The target is a transcriptional regulator from Bacillaceae, possibly a single domain of the full protein. The site lies on its helices and mixes acidic, basic and hydrophobic side chains.

Target sequence: MIAKVNYGLSKPTFKHIEAEIYKYKNTVEEIKKLRYNIIQSTPDENVGGGRSGIISNPTEMLATRLDTHKQLEYLEDIVYAIETVYNISPLHFRKLIKLRYWEHPDLNWDDLALEMHCSKKTAQRWRDKIVYNIAEHLGWR

The binder is a nanobody, numbered sequentially rather than by an antibody scheme.

Starting sequence: QVQLQESGGGLVQPGGSLRLSCAASGTFVRITNMGWYRQAPGKERELVASIARNGATAYAESVEGRFTISRDNVKNTLYLQMNSLKPEDTAMYYCRDFATLSWGQGTQVTVSS

The two are predicted to dock like this:
Amino acid sequence: MIAKVNYGLSKPTFKHIEAEIYKYKNTVEEIKKLRYNIIQSTPDENVGGGRSGIISNPTEMLATRLDTHKQLEYLEDIVYAIETVYNISPLHFRKLIKLRYWEHPDLNWDDLALEMHCSKKTAQRWRDKIVYNIAEHLGWR
Amino acid sequence: QVQLQESGGGLVQPGGSLRLSCAASGTFVRITNMGWYRQAPGKERELVASIARNGATAYAESVEGRFTISRDNVKNTLYLQMNSLKPEDTAMYYCRDFATLSWGQGTQVTVSS
């Protein structure tokens, strides 16, 4: 038996990273939406006030933009970490990421291991290493 | 909107060196998470090196130890120092901004004797 290695990550951090890998494509789309909203919310200099709607004064608009930029930084770091680890990883890690998180998330570990041509424990060890590599790029523990 | 302009490519003999630059300009420019990709004829674009917001770097196995990525946040410029160049490094090299998901137009690197 090969011992299971979690690389010192806390269980909540490990699960958080897995959740982010699962929703990677949604995160990319969310970045696009947020950037579009920033561009569309650039003040029109010919209109002396805010537009009708949710945000109607300059101070509230500035605070909303700062929160959006902080949200963007968080999402951009996640996309960067996942994309970097995926692209520098060996082919079998890339296949595991695609099968487990993106293309067939409904496969159990036994079926996934069959598709990967390895043991269940080996596939889980590869998953643990992938998660750790992403954690390293994010600086999470 | 961000515009990325690569430069520094060229023809070099095996064992030579080149330094690529990527200047970022435009509205709301902040170079943070950045990378260099390359694409050889008939191949898919592949990540060569990347640098995170916090400065941590990553390299493809094929270039590790020979290439160095760096960033100048004052000049909004990304660099790739390429040493000990090999014919298999021949490719179009592209700058990628992970914040805007943008690509530059590329600069050609050709390594041949």

All structures and binding effects here are computed, and however reasonable they look, none has been measured.

## Position 30

What does the replacement R30H in CDR1 do?

Predicted affinity stays about level, and the starting design remains the current lead. Arg30 forms a salt bridge with the target's Glu73, while histidine finds no lasting partner, so that bridge seems to contribute little.

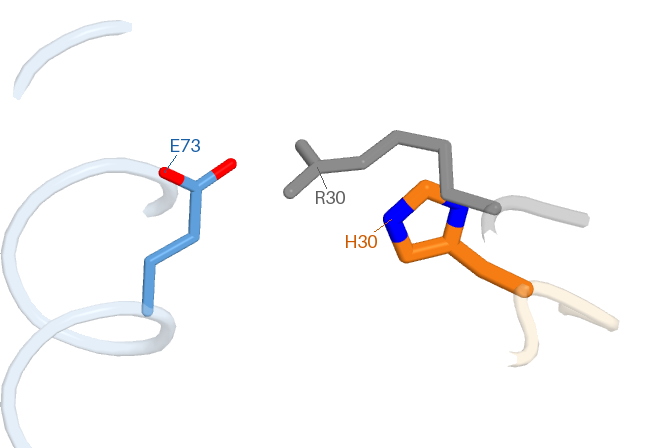
R30H beside target Glu73, with the old side chain in gray, the new one in orange and target residues in blue. Only one of the repeated predictions is pictured each time, with dashes for its possible hydrogen bonds; the text follows the consensus of the predictions, so the two can differ.

## Positions 56 and 99

How does A56K+A99S, spanning CDR2 and CDR3, fare?

It scores above the starting design and becomes the current lead. Ala56 only grazes the target's Tyr80, whereas the longer lysine hydrogen-bonds to the target backbone at Glu136. Ser99 keeps alanine's packing against target Glu76 and adds a hydrogen bond to it.

In CDR1, Thr27 also gains contact with target Ile39, and Phe28 with target Arg35 and Ile38. Either new hydrogen bond could help, but the two replacements arrive together and cannot be credited separately.

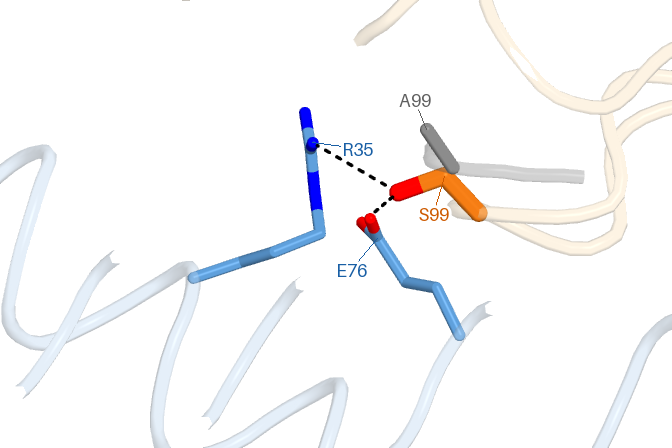
A99S with target Arg35 and Glu76.

## Lysine at 53

What follows from exchanging one positive side chain for another with R53K in CDR2?

Predicted affinity falls sharply. Arg53 forms salt bridges with the target's Glu73, Glu76 and Asp77, and lysine keeps only the one to Asp77. The newly gained CDR1 packing also disappears. Arginine's broad guanidinium group probably spans this acidic cluster in a way that a single amino group cannot.

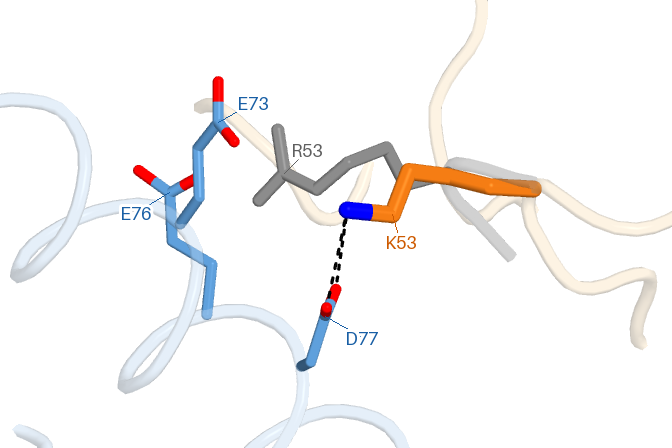
R53K with target Glu73, Glu76 and Asp77.

## Serine at 28

How does F28S in CDR1 compare with the current lead?

It underperforms in silico. Phe28 rests against the target's Arg35, Ile38, Ile39, His69 and Leu72, and its backbone hydrogen-bonds to that arginine. Serine holds none of these contacts, probably because it is too small and polar for this largely nonpolar patch.

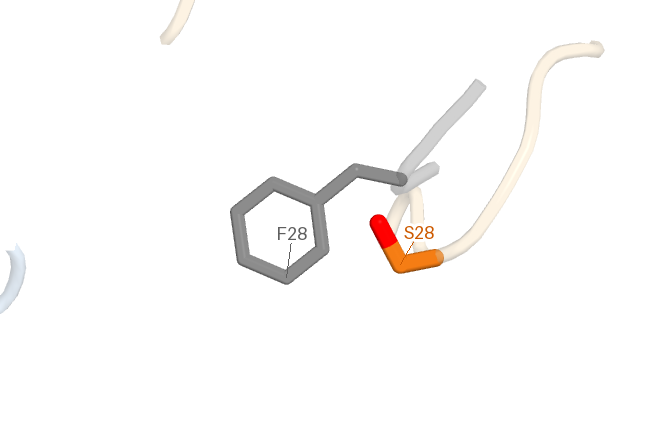
F28S, with the old binder overlaid on the new pose.

## Arginine at 56

Does K56R in CDR2 make a difference?

The variant scores about the same, so lysine stays. Arginine retains the hydrogen bond to the backbone of target Glu136 and also packs against that residue. Either long hydrogen-bond donor appears adequate here.

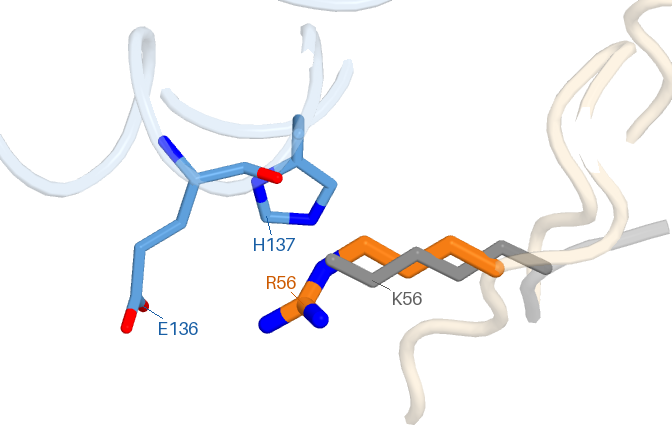
K56R with target Glu136 and His137.

## Positions 33 and 53

What happens with N33S+R53G, in CDR1 and CDR2?

This variant scores far below the current lead. Ser33 still lies against target Tyr80 but lacks asparagine's hydrogen bonds to the target's Asp77 and Glu76 backbone. Glycine gives up all of Arg53's salt bridges. Given R53K, losing arginine probably explains much of the drop, although Asn33's share remains unknown.

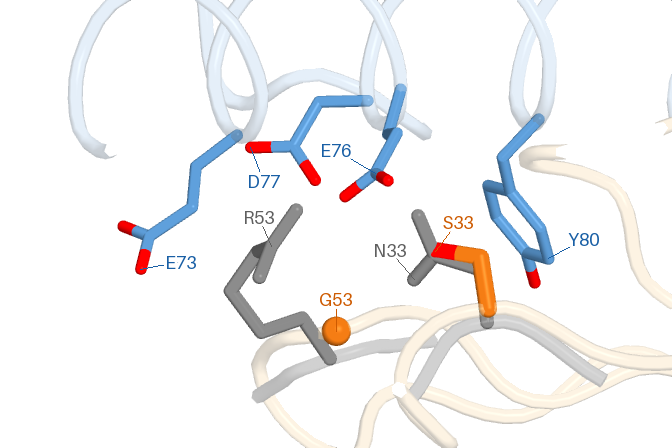
N33S+R53G with target Glu73, Glu76, Asp77 and Tyr80.

## Glutamate at 53

What is the effect of reversing a CDR2 charge with R53E?

Predicted affinity falls steeply. Glutamate makes no stable contact where arginine bridges the target's Glu73, Glu76 and Asp77, and some CDR1 packing is lost too. Repulsion between like charges likely compounds the loss of the bridges.

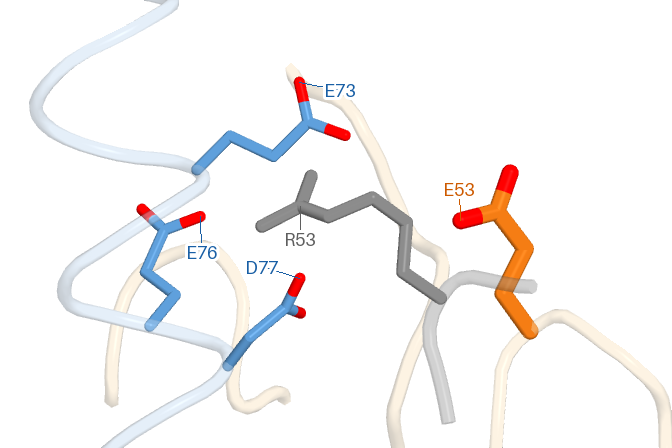
R53E with target Glu73, Glu76 and Asp77.

## Tryptophan at 28

Where does F28W, a larger ring in CDR1, rank?

It is roughly even with the current lead, which keeps phenylalanine. Tryptophan preserves packing against the target's Arg35, Ile38 and Leu72, though not against Ile39 or His69, and the backbone hydrogen bond goes. Aromatic bulk seems to matter more here than the exact contacts.

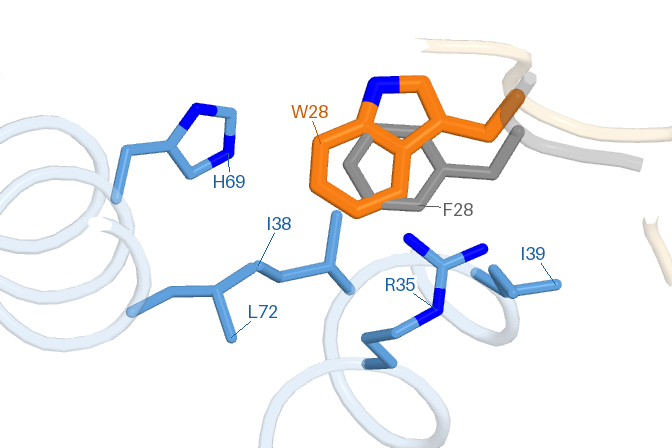
F28W with target Arg35, Ile38, Ile39, His69 and Leu72.

## Positions 28 and 56

What comes of F28D+K56G, in CDR1 and CDR2?

The pair scores below the current lead. Aspartate loses the ring's contacts with the target, while glycine loses the hydrogen bond to target Glu136 and merely brushes target Tyr80. Since F28S alone also lowers predicted affinity, the missing ring may be explanation enough, and any cost of K56G is unresolved.

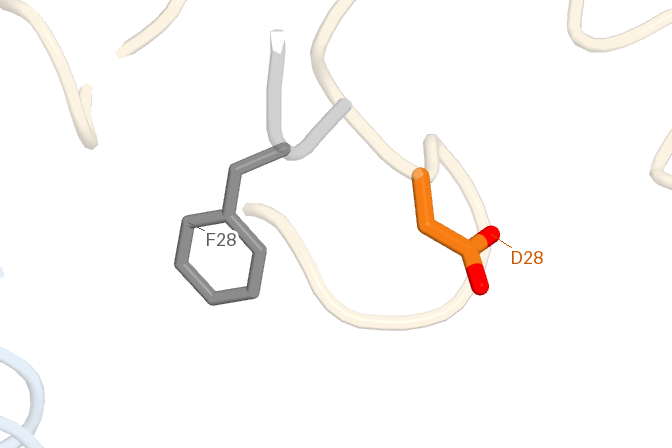
F28D, with the old binder overlaid on the new pose.

## Phenylalanine at 101

How does the design respond to L101F in CDR3?

Predicted affinity rises, making this variant the current lead. Leu101 touches only the target's Val28, while phenylalanine also reaches its Ile31, Lys32 and Val79. The broad nonpolar ring plausibly fills this hydrophobic pocket more completely.

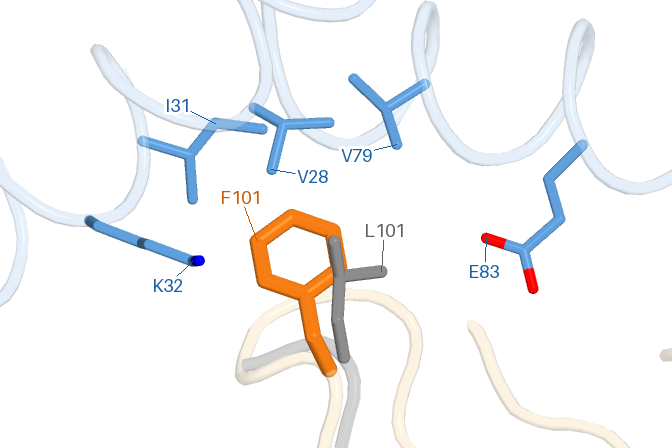
L101F with target Val28, Ile31, Lys32, Val79 and Glu83.

## Tyrosine at 101

What if F101Y adds a hydroxyl to that ring?

The variant underperforms the current lead in silico. Tyrosine keeps contact with target Val28 and hydrogen-bonds to target Glu83, but leaves the rest of the pocket. Meanwhile, the binder's framework Tyr37 loses its own hydrogen bond to Glu83. The hydroxyl appears to trade one polar contact for another at the expense of packing.

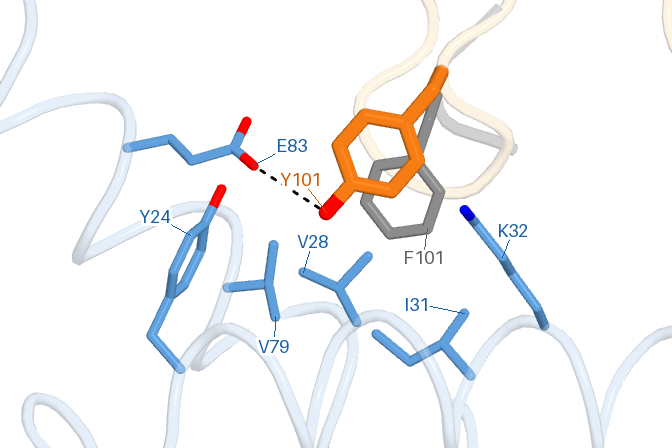
F101Y with target Tyr24, Val28, Ile31, Lys32, Val79 and Glu83.

## Serine at 28 alongside Phe101

What does F28S do now that the binder carries Phe101?

Predicted affinity falls again. Serine loses the ring's contacts around target Ile38 and Ile39, and the salt bridge from binder Arg30 to target Glu73 also goes. The added CDR3 packing apparently does not make the CDR1 ring dispensable.

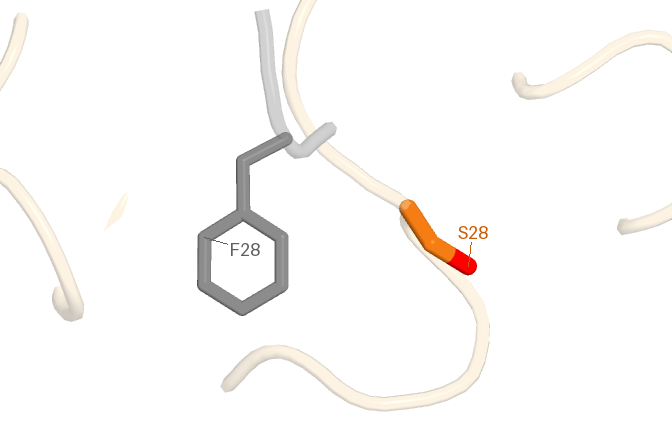
F28S, with the preceding binder superimposed on the new pose.

## Position 100

How does removing a methyl group with T100S in CDR3 play out?

Predicted affinity is essentially unchanged, and threonine is retained. Thr100 packs against target Arg35, which serine hardly reaches. The hydrogen bond from binder Phe28's backbone to that arginine also vanishes, suggesting that neither contact is decisive.

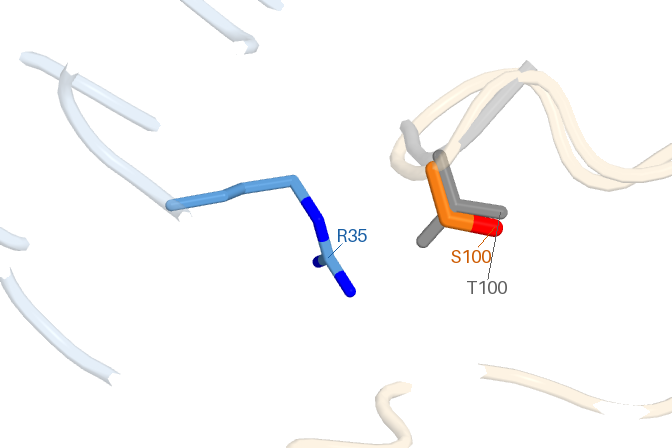
T100S with target Arg35.

## Position 98

What results when F98M puts a flexible chain in place of a CDR3 ring?

It outperforms the current lead in silico and takes its place. Both side chains lie against the target's Tyr80 and Glu83. Binder Arg96 gains packing against that glutamate, while binder Phe28 loses contact with target Arg35 and Ile38. Methionine may adapt better to the surface, but the contacts do not clearly explain the gain.

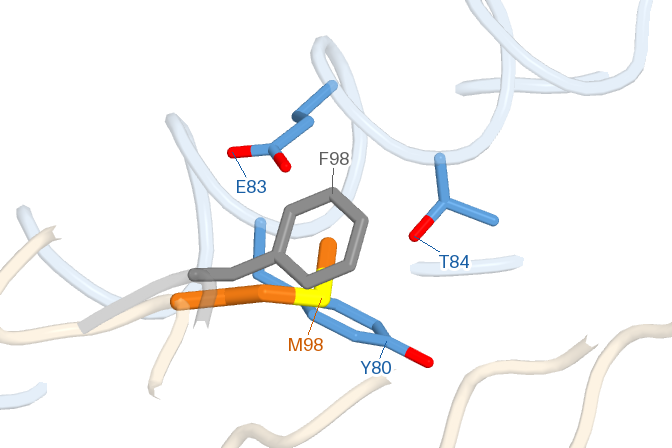
F98M with target Tyr80, Glu83 and Thr84.

## Leucine at 101

With Met98 in the binder, how does the reversion F101L compare?

It scores far below the current lead. Leucine touches the target's Tyr24, Val28, Val79 and Glu83 but misses Ile31 and Lys32, which phenylalanine reaches. Binder Arg53 also loses its bridge to target Glu76, and binder Lys56 its bond to target Glu136. The ring may therefore help seat the wider interface.

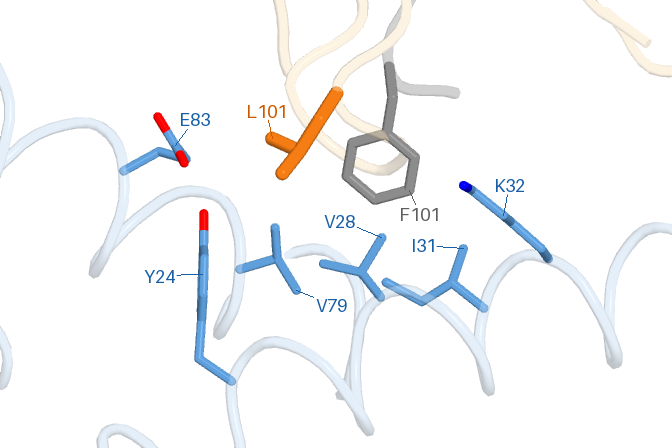
F101L with target Tyr24, Val28, Ile31, Lys32, Val79 and Glu83.

## What the target favors

The best design carries A56K+F98M+A99S+L101F. Its predicted affinity is far above that of the starting design, and its interface is modelled with confidence.

Final sequence: QVQLQESGGGLVQPGGSLRLSCAASGTFVRITNMGWYRQAPGKERELVASIARNGKTAYAESVEGRFTISRDNVKNTLYLQMNSLKPEDTAMYYCRDMSTFSWGQGTQVTVSS

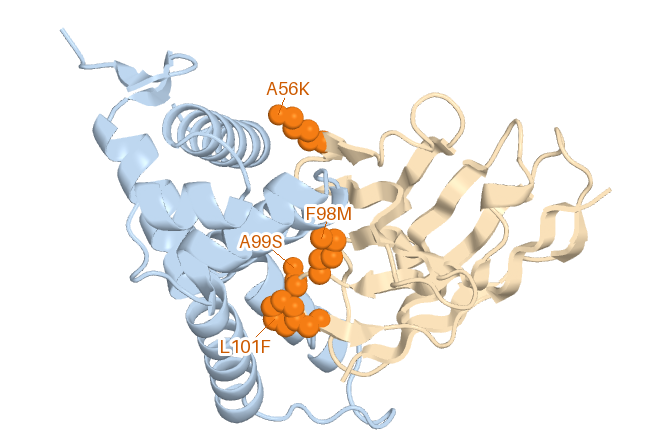
The final complex, with the target in pale blue, the binder in pale orange and side chains that differ from the start as orange spheres.

The predictions favor arginine at binder position 53, facing the target's acidic Glu73, Glu76 and Asp77, and phenylalanine at 101, against the target's Val28, Ile31, Lys32 and Val79. They also favor an aromatic residue at 28, although that evidence precedes F98M, and in the final model this ring lies against target Ile39, Thr59 and Leu62. Methionine is preferred to phenylalanine at 98, and the hydrogen-bond donors Lys56 and Ser99 are supported as a pair, with arginine also acceptable at 56.

The binder's Tyr37, Leu47, Ser50 and Arg96 cover the target helix from Tyr80 to Ile88, but their importance is untested. Positions 30 and 100 tolerate the replacements tried. The predictions argue against giving up Arg53, even for lysine, against small polar or acidic residues at 28, and against tyrosine or leucine at 101.